User: The target is a murein hydrolase activator EnvC family protein from unclassified Cupriavidus, and the binder is a nanobody. Each chain is numbered sequentially along the sequence shown.
Target: SASRPPASSIRLQWPADGRVTAGFSPPASKGLSIAVPANGTVRAAAAGRAIHVGNLRGYGMLVIVKHSDDWLTVYGNLDQPLVTEGAQVSAGQDVGRMGASPSELHFEVRGNGKPVDPAAYLPSRG
Starting nanobody: EVQLQASGGGLVQPGGSLRLSCAASGITIETYSMSWYRQAPGKQREVVATIDILGSAKYQDSVEGRFTISRDMAKNTVYLQMNSLKPEDTAVYFCNAERPTNPSLQYWGQGTQVTVSS

Backbone model:
Amino acid sequence: SASRPPASSIRLQWPADGRVTAGFSPPASKGLSIAVPANGTVRAAAAGRAIHVGNLRGYGMLVIVKHSDDWLTVYGNLDQPLVTEGAQVSAGQDVGRMGASPSELHFEVRGNGKPVDPAAYLPSRG
Amino acid sequence: EVQLQASGGGLVQPGGSLRLSCAASGITIETYSMSWYRQAPGKQREVVATIDILGSAKYQDSVEGRFTISRDMAKNTVYLQMNSLKPEDTAVYFCNAERPTNPSLQYWGQGTQVTVSS
Repeated sequence: SASRPPASSIRLQWPADGRVTAGFSPPASKGLSIAVPANGTVRAAAAGRAIHVGNLRGYGMLVIVKHSDDWLTVYGNLDQPLVTEGAQVSAGQDVGRMGASPSELHFEVRGNGKPVDPAAYLPSRG
Repeated sequence: EVQLQASGGGLVQPGGSLRLSCAASGITIETYSMSWYRQAPGKQREVVATIDILGSAKYQDSVEGRFTISRDMAKNTVYLQMNSLKPEDTAVYFCNAERPTNPSLQYWGQGTQVTVSS
């Protein structure tokens, strides 16, 4: 098995395939907006545990996956979660579904509790 | 076993400052809405400040601009920095952890006394 990455770093995969429609620009945007087709699913960017599944004021329906003591990811603007709170999730596992109309996933990466630019931790899109 | 250990209270002159700490064990504060409450003698307990699981803070009007709630995830600790203290801030201060998706799942710390008196 691969060694654990350094505590200050994480490698993520894209949670959805669509175009980035808005970038990281705090305080206005603490993550990315990523286009998702109607009824499309979104995927865990890395393995971890779903530590929050439900509504949060200002974010709507969201899933939060904790990857380590230092890292978590946020999957917001969901219509429906596809995991339960406390569940282990694998990288690439569906964690949520978007609604009946095309919409945008709100995706955040949090390092040591602070929002960071997800583009720094995601692979290049070619 | 979940414990919230509040400390940092004391006697201070009007205009002074104190920093309260709430060290948590048995939970990770990252997944809880963390709040400071206070209760003056003969009064009902009231919320003073809250910080949600994503770091957004809200304050009671009477303390906004004077008090700051913050978290240190590495120490699993929540703080309340109290500046420009007034006699009406005198109370026992309690920390609280509440699950955002299940408000009935809450934990309370023991209180720490803050007394503002000349």
The complexes are modeled and the effects on binding are computed from them; none of it has been tested in an experiment. The first variant carries I53→F in CDR2 and P100→F in CDR3. What do those residues touch, and what happens?

Expert: In the starting design, the binder's I53 sits against H52, L56 and I64 of the target, and its P100 rests on H52. The pair of edits is predicted to be very harmful, and the start remains the running best. The model no longer places the complex with confidence, so the new contacts can't be read. One inference is that two bulky aromatic rings are too large for the space that isoleucine and proline fill, though the pair doesn't show which edit matters more.

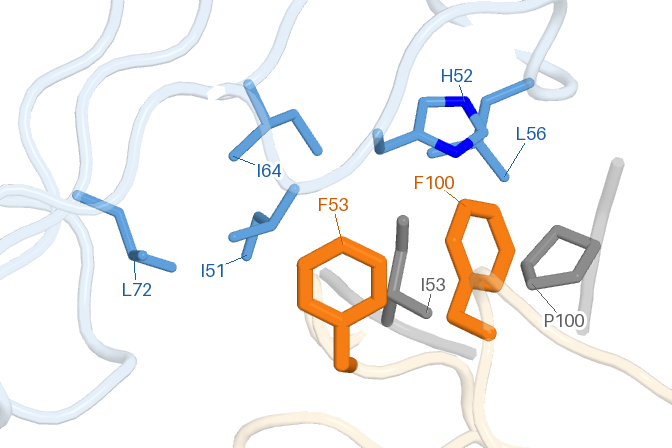
I53→F and P100→F near target residues I51, H52, L56, I64 and L72, with the old side chains in gray, the new ones in orange and the target in blue. Dashes in these pictures mark polar contacts in a single prediction; a bond that most other predictions lack is treated as absent in the text.

User: Next, E30→N in CDR1 together with R99→K in CDR3. Both old residues are charged. What are they doing?

Expert: Each makes a salt bridge: E30 with the target's K66, and R99 with its E85. Predicted binding is reduced, so neither edit is kept. The interface is again not placed confidently. Asparagine has no charge to offer K66, which probably costs something. Lysine does keep the positive charge at 99, so loss of charge can't be the explanation there, and the two effects can't be separated.

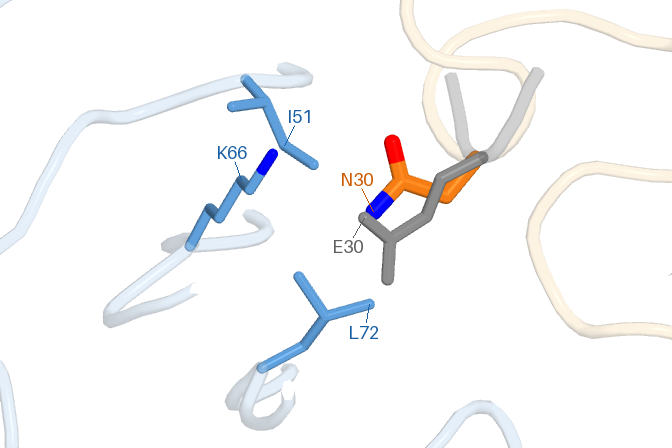
E30→N in CDR1, beside target residues I51, K66 and L72.

User: What about T28→S in CDR1 with K58→R in CDR2?

Expert: T28 has no steady contact with the target. K58 lies close to the target's R57, positive beside positive. The calculation favors this variant, and S28 and R58 both enter the running best. R58 is still near R57 and still like-charged, but it now packs against it as well. The larger arginine side chain may gain more from that contact than the repulsion costs. S28 touches nothing steadily, so its share is unknown.

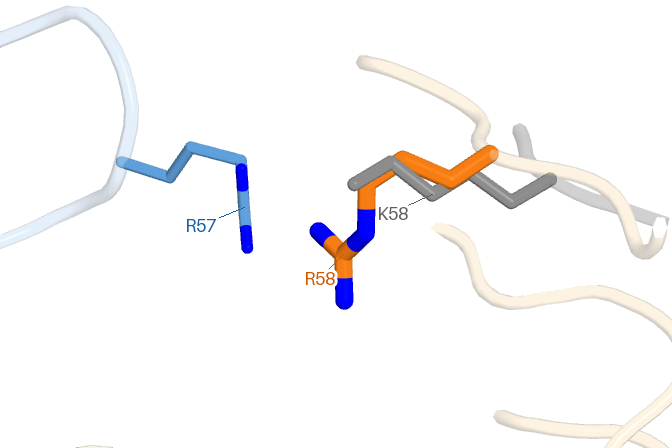
K58→R in CDR2, beside target residue R57.

User: Now a single edit in CDR3, T101→S. What does the threonine contribute?

Expert: T101 hydrogen-bonds to the target's E85 and also packs against it. The predicted effect of the edit is positive, and S101 joins the running best. Serine keeps the hydrogen bond but gives up the packing, since it lacks threonine's methyl group. The contacts alone therefore don't explain the gain; perhaps a smaller residue simply fits better here.

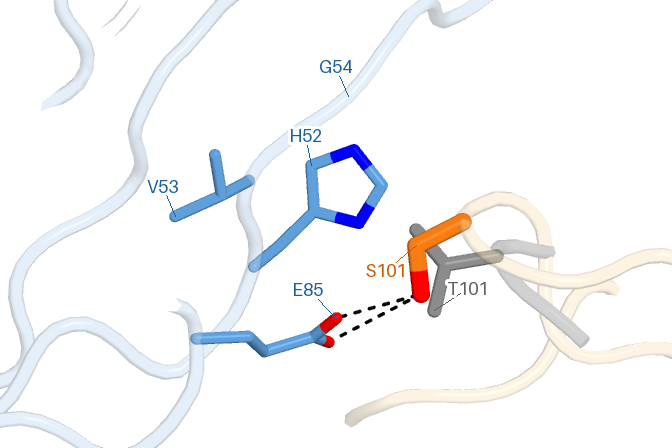
T101→S in CDR3, beside target residues H52, V53, G54 and E85.

User: The next variant pairs L54→Y in CDR2 with R99→Q in CDR3. What is at stake?

Expert: In the running best, L54 packs among L56, Y59, I64, V74 and R110 of the target, and its backbone hydrogen-bonds to R110. R99 holds its salt bridge with E85. Together the edits are predicted to impair binding severely, and they are dropped. No reliable interface comes out of the model. Tyrosine is bulkier and more polar than leucine, and glutamine is uncharged, so either change could plausibly hurt.

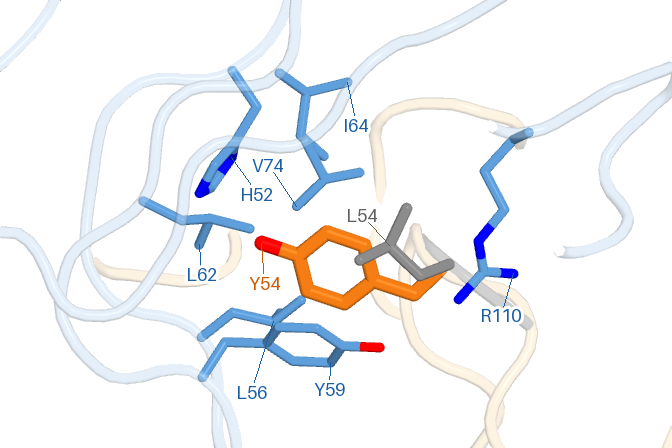
L54→Y in CDR2, laid onto the earlier design's pose, near target residues H52, L56, Y59, L62, I64, V74 and R110.

User: And E30→A with L54→Q?

Expert: E30 now packs on the target's I51 and K66 besides its salt bridge with K66, while L54 keeps the contacts just described. This variant is strongly disfavored by the calculation, and the running best stands. The binding arrangement is once more too uncertain to read. Alanine can't pair with K66, and glutamine puts a polar group where leucine met a largely greasy patch. Both losses are plausible causes, and the pair doesn't divide the blame.

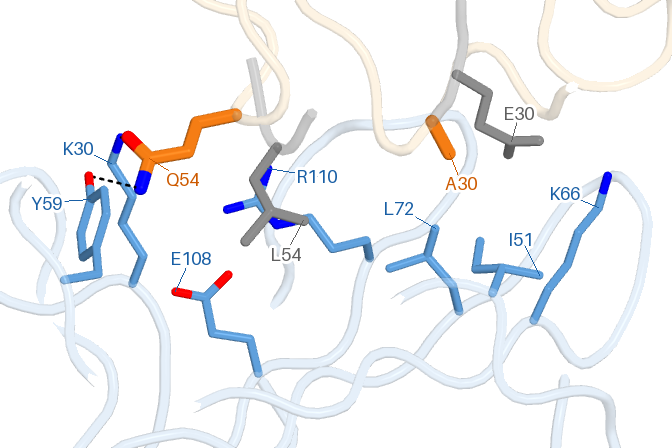
E30→A and L54→Q, near target residues K30, I51, Y59, K66, L72, E108 and R110.

User: Then T31→V in CDR1 with E98→I in CDR3. Does either old residue meet the target?

Expert: T31 packs on the target's I51; E98 has no steady contact. Predicted binding is improved, and V31 and I98 are carried forward. V31 still packs on I51, and a valine is a more natural partner for an isoleucine than a threonine is. I98 still touches nothing steadily. Elsewhere, the side chain of R99 gains a hydrogen bond to the backbone of I51. The contacts don't tell us which edit brings that about.

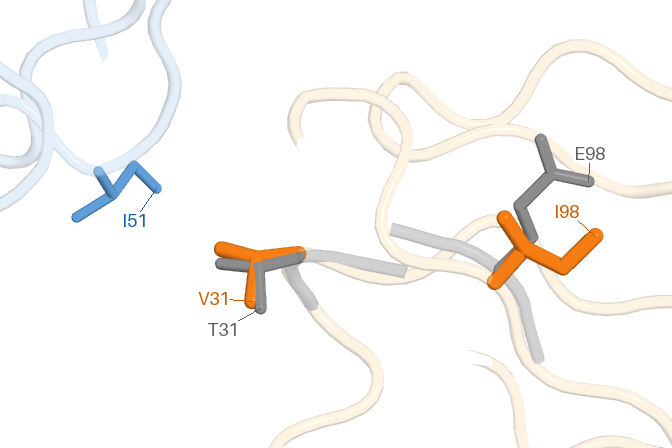
T31→V in CDR1, with E98→I in CDR3, near target residue I51.

User: I53→G in CDR2 comes next, with S101→A in CDR3. What would be removed?

Expert: I53 supplies packing on H52, L56 and I64, and S101 supplies the hydrogen bond to E85. The predicted effect is negative and large, so the running best is unchanged. The modeled complex loses its confident placement. Glycine has no side chain to cover those target residues, and alanine has no hydroxyl for E85. Which loss weighs more stays open.

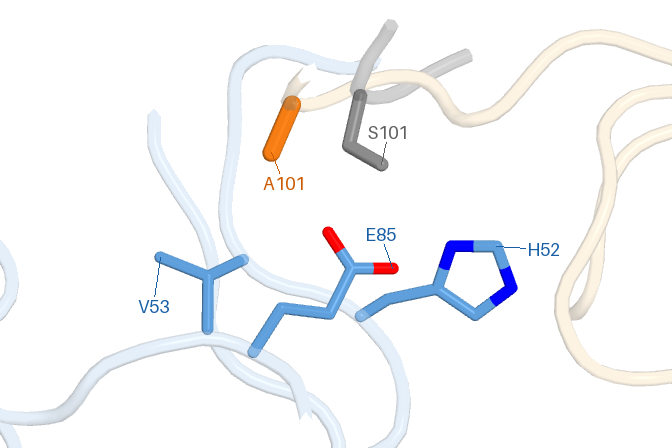
S101→A in CDR3, beside target residues H52, V53 and E85.

User: Try position 101 alone, then: S101→R. Could a positive charge make more of E85?

Expert: The starting point is the same serine hydrogen bond to E85. By itself, this edit is predicted to be very harmful, and S101 stays. R101 does form a salt bridge with E85 and packs on it, yet R99 loses its hydrogen bond to the backbone of I51. A likely reading is that a second large, positive arginine crowds R99 near the same glutamate. A new salt bridge isn't automatically a gain.

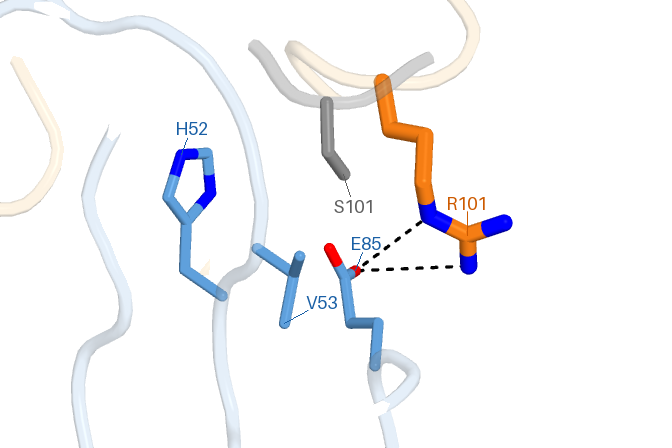
S101→R in CDR3, beside target residues H52, V53 and E85.

User: What of I53→N with R99→S?

Expert: I53 packs on H52, L56 and I64. R99 makes the salt bridge with E85 and the hydrogen bond to the backbone of I51. The calculation disfavors this variant by a wide margin, and it isn't adopted. There is no trustworthy interface to inspect. Asparagine is polar where isoleucine was greasy, and serine is too short and uncharged to replace arginine's salt bridge. Either could contribute.

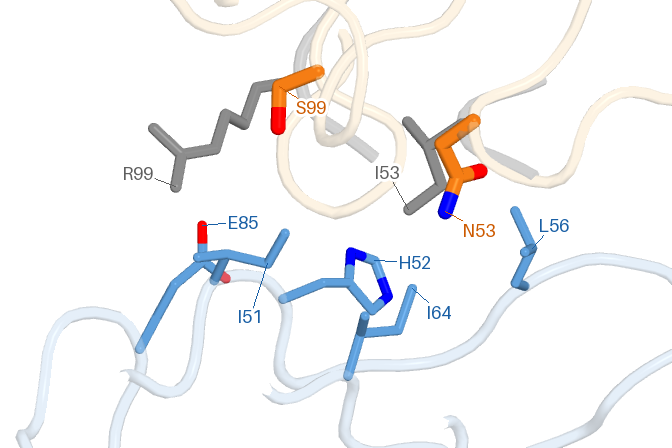
I53→N and R99→S, near target residues I51, H52, L56, I64 and E85.

User: Two neighbors in CDR3 change next: P100→Y and S101→E. What do they hold now?

Expert: P100 packs on H52 and L56 of the target, and S101 hydrogen-bonds to E85. Predicted binding is greatly reduced, and both edits are discarded. Y100 packs on H52 and E85 and hydrogen-bonds to E85, but it no longer reaches L56. E101 has no steady contact, and L54 stops packing on R110. Glutamate facing the target's glutamate would be expected to repel, which may be part of the trouble.

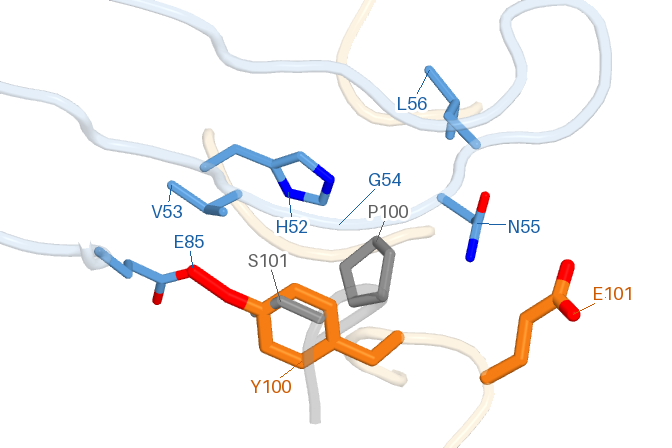
P100→Y and S101→E in CDR3, near target residues H52, V53, G54, N55, L56 and E85.

User: How about E30→W in CDR1 with R58→Y in CDR2? The second would remove a like charge beside R57.

Expert: It would, though R58 also packs on R57. E30 packs on I51 and K66 and forms the salt bridge with K66. The pair is predicted to be very harmful, and the running best keeps E30 and R58. W30 packs on K66 and L72 but has no charge to pair with K66, while Y58 still packs on R57. The lost salt bridge is the clearest change, though the edits weren't separated.

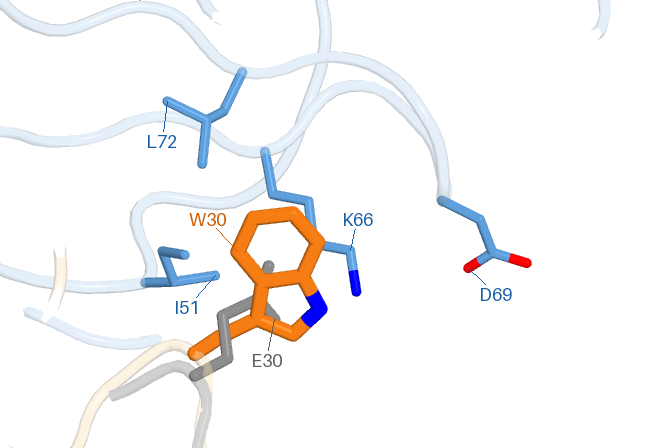
E30→W in CDR1, near target residues I51, K66, D69 and L72.

User: A gentler change in CDR2, L54→I, arrives with P100→G in CDR3. What do the old residues cover?

Expert: L54 covers L56, Y59, I64, V74 and R110, with its backbone hydrogen bond to R110; P100 covers H52 and L56. Binding is again predicted to be much weaker, and neither edit is retained. I54 keeps the backbone hydrogen bond and the packing on L56, Y59 and I64, but loses V74 and the packing on R110. G100 only grazes H52, and the whole binder shifts. Glycine's missing side chain probably matters, but the isoleucine isn't cleared.

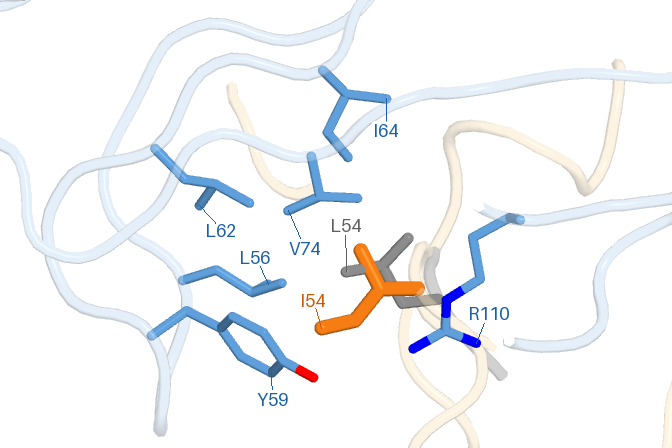
L54→I in CDR2, near target residues L56, Y59, L62, I64, V74 and R110.

User: I53→L is similarly mild, and here it comes with S101→L. What happens?

Expert: I53 packs on H52, L56 and I64, and S101 hydrogen-bonds to E85. The variant is predicted to impair binding badly, so the running best holds. L53 packs on the same three residues as before. L101 packs on H52 and G54 of the target but drops the hydrogen bond, since leucine has no polar group to offer E85. That is the visible loss, although a subtler cost at 53 can't be excluded.

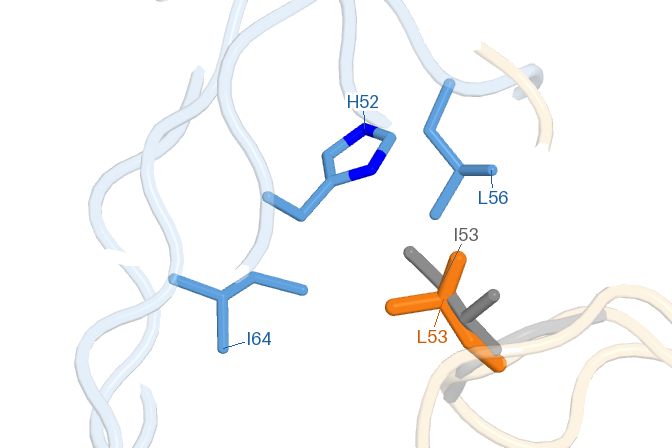
I53→L in CDR2, beside target residues H52, L56 and I64.

User: Now D52→S alone, in CDR2. Is that aspartate doing much?

Expert: Very little: D52 just grazes the target's L56. The edit is predicted to be close to harmless, with binding essentially unchanged, and the running best keeps D52. S52 has no steady contact at all. Losing so slight a touch would be expected to cost little.

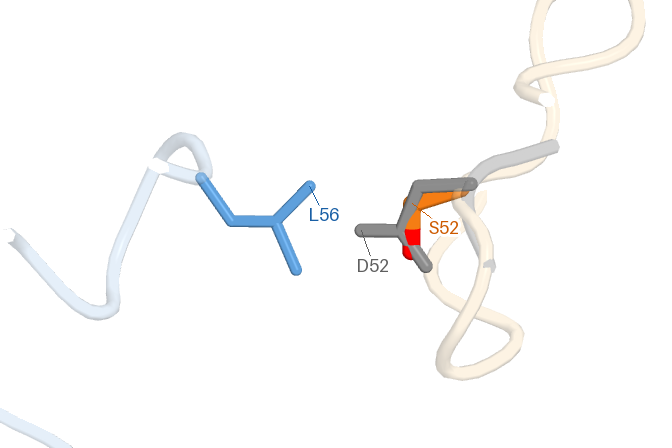
D52→S in CDR2, beside target residue L56.

User: E30→N returns, this time with S56→Y in CDR2. What does S56 do?

Expert: S56 hydrogen-bonds to the target's K30, while E30 packs on I51 and K66 and holds the salt bridge with K66. The predicted effect is strongly negative, and the variant is set aside. N30 makes only faint contact with I51 and K66. Y56 packs on K30 and Y59 but no longer hydrogen-bonds to K30. The uncharged residue at 30 is a likely contributor; how much the tyrosine adds is unclear.

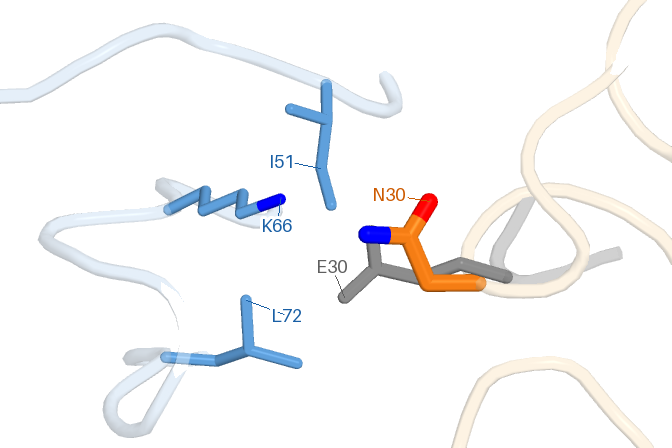
E30→N in CDR1, beside target residues I51, K66 and L72.

User: And D52→S with S101→N?

Expert: D52 grazes L56, and S101 hydrogen-bonds to E85. Predicted binding is reduced, and the running best is kept. S52 again has no steady contact, and N101 still hydrogen-bonds to E85, so the contacts don't account for the drop. Because D52→S alone made almost no difference, suspicion falls on asparagine, perhaps because it is larger than serine.

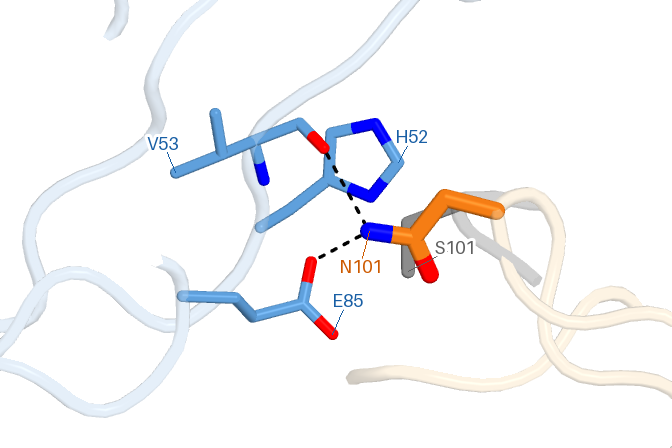
S101→N in CDR3, beside target residues H52, V53 and E85.

User: Which design stands at the top overall?

Expert: The one carrying T28→S, T31→V, K58→R, E98→I and T101→S. It is predicted to bind far better than the start, and its modeled interface is confident.
Final nanobody: EVQLQASGGGLVQPGGSLRLSCAASGISIEVYSMSWYRQAPGKQREVVATIDILGSARYQDSVEGRFTISRDMAKNTVYLQMNSLKPEDTAVYFCNAIRPSNPSLQYWGQGTQVTVSS

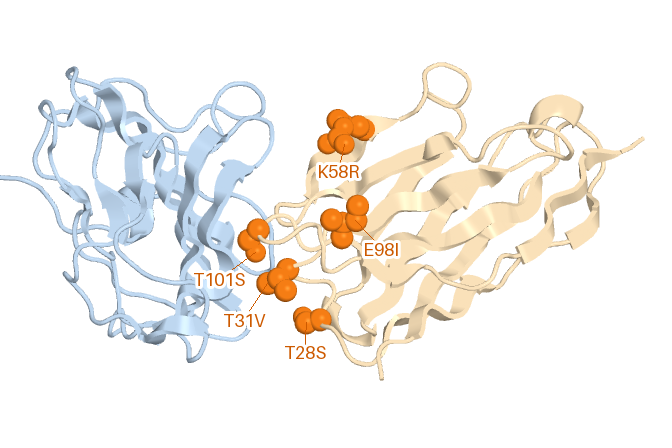
The whole final complex, with the target in pale blue, the nanobody in pale orange and the side chains that differ from the start as orange spheres.

User: So what does this target want from a binder?

Expert: The predictions favor a greasy center with charged and polar contacts around it. In the binder's CDR2, I53 packs on H52, L56 and I64, and L54 on L56, Y59, I64, V74 and R110. Both positions call for a medium-sized aliphatic side chain. Aromatic, polar or missing side chains there all came with large predicted losses, and so did swapping isoleucine and leucine, though always alongside a second edit.

Around that center, position 30 wants a negative charge for K66: asparagine, alanine and tryptophan all sat in disfavored variants. Position 99 appears to want arginine, which meets both E85 and the backbone of I51; lysine, glutamine and serine fared worse, again only in pairs. Proline at 100 suits H52 and L56, and neither larger aromatics nor glycine appeared in a favored variant.

Position 101 has the firmest evidence. It wants a small hydroxyl residue near E85, with serine favored over threonine. Arginine alone was strongly disfavored despite its salt bridge, and asparagine looks worse despite keeping the hydrogen bond.

At 31, valine suits I51, and at 58, arginine can pack on R57 despite the like charge, though each arrived with a partner edit. Serine at 56 hydrogen-bonds to K30, and its one replacement, tyrosine, came in a losing pair. Position 52 seems tolerant.

What to avoid, then, is bulk or polarity in the greasy center, loss of the charges facing K66 and E85, and large side chains at 101. A new contact is worth having only if it leaves the neighboring ones in place.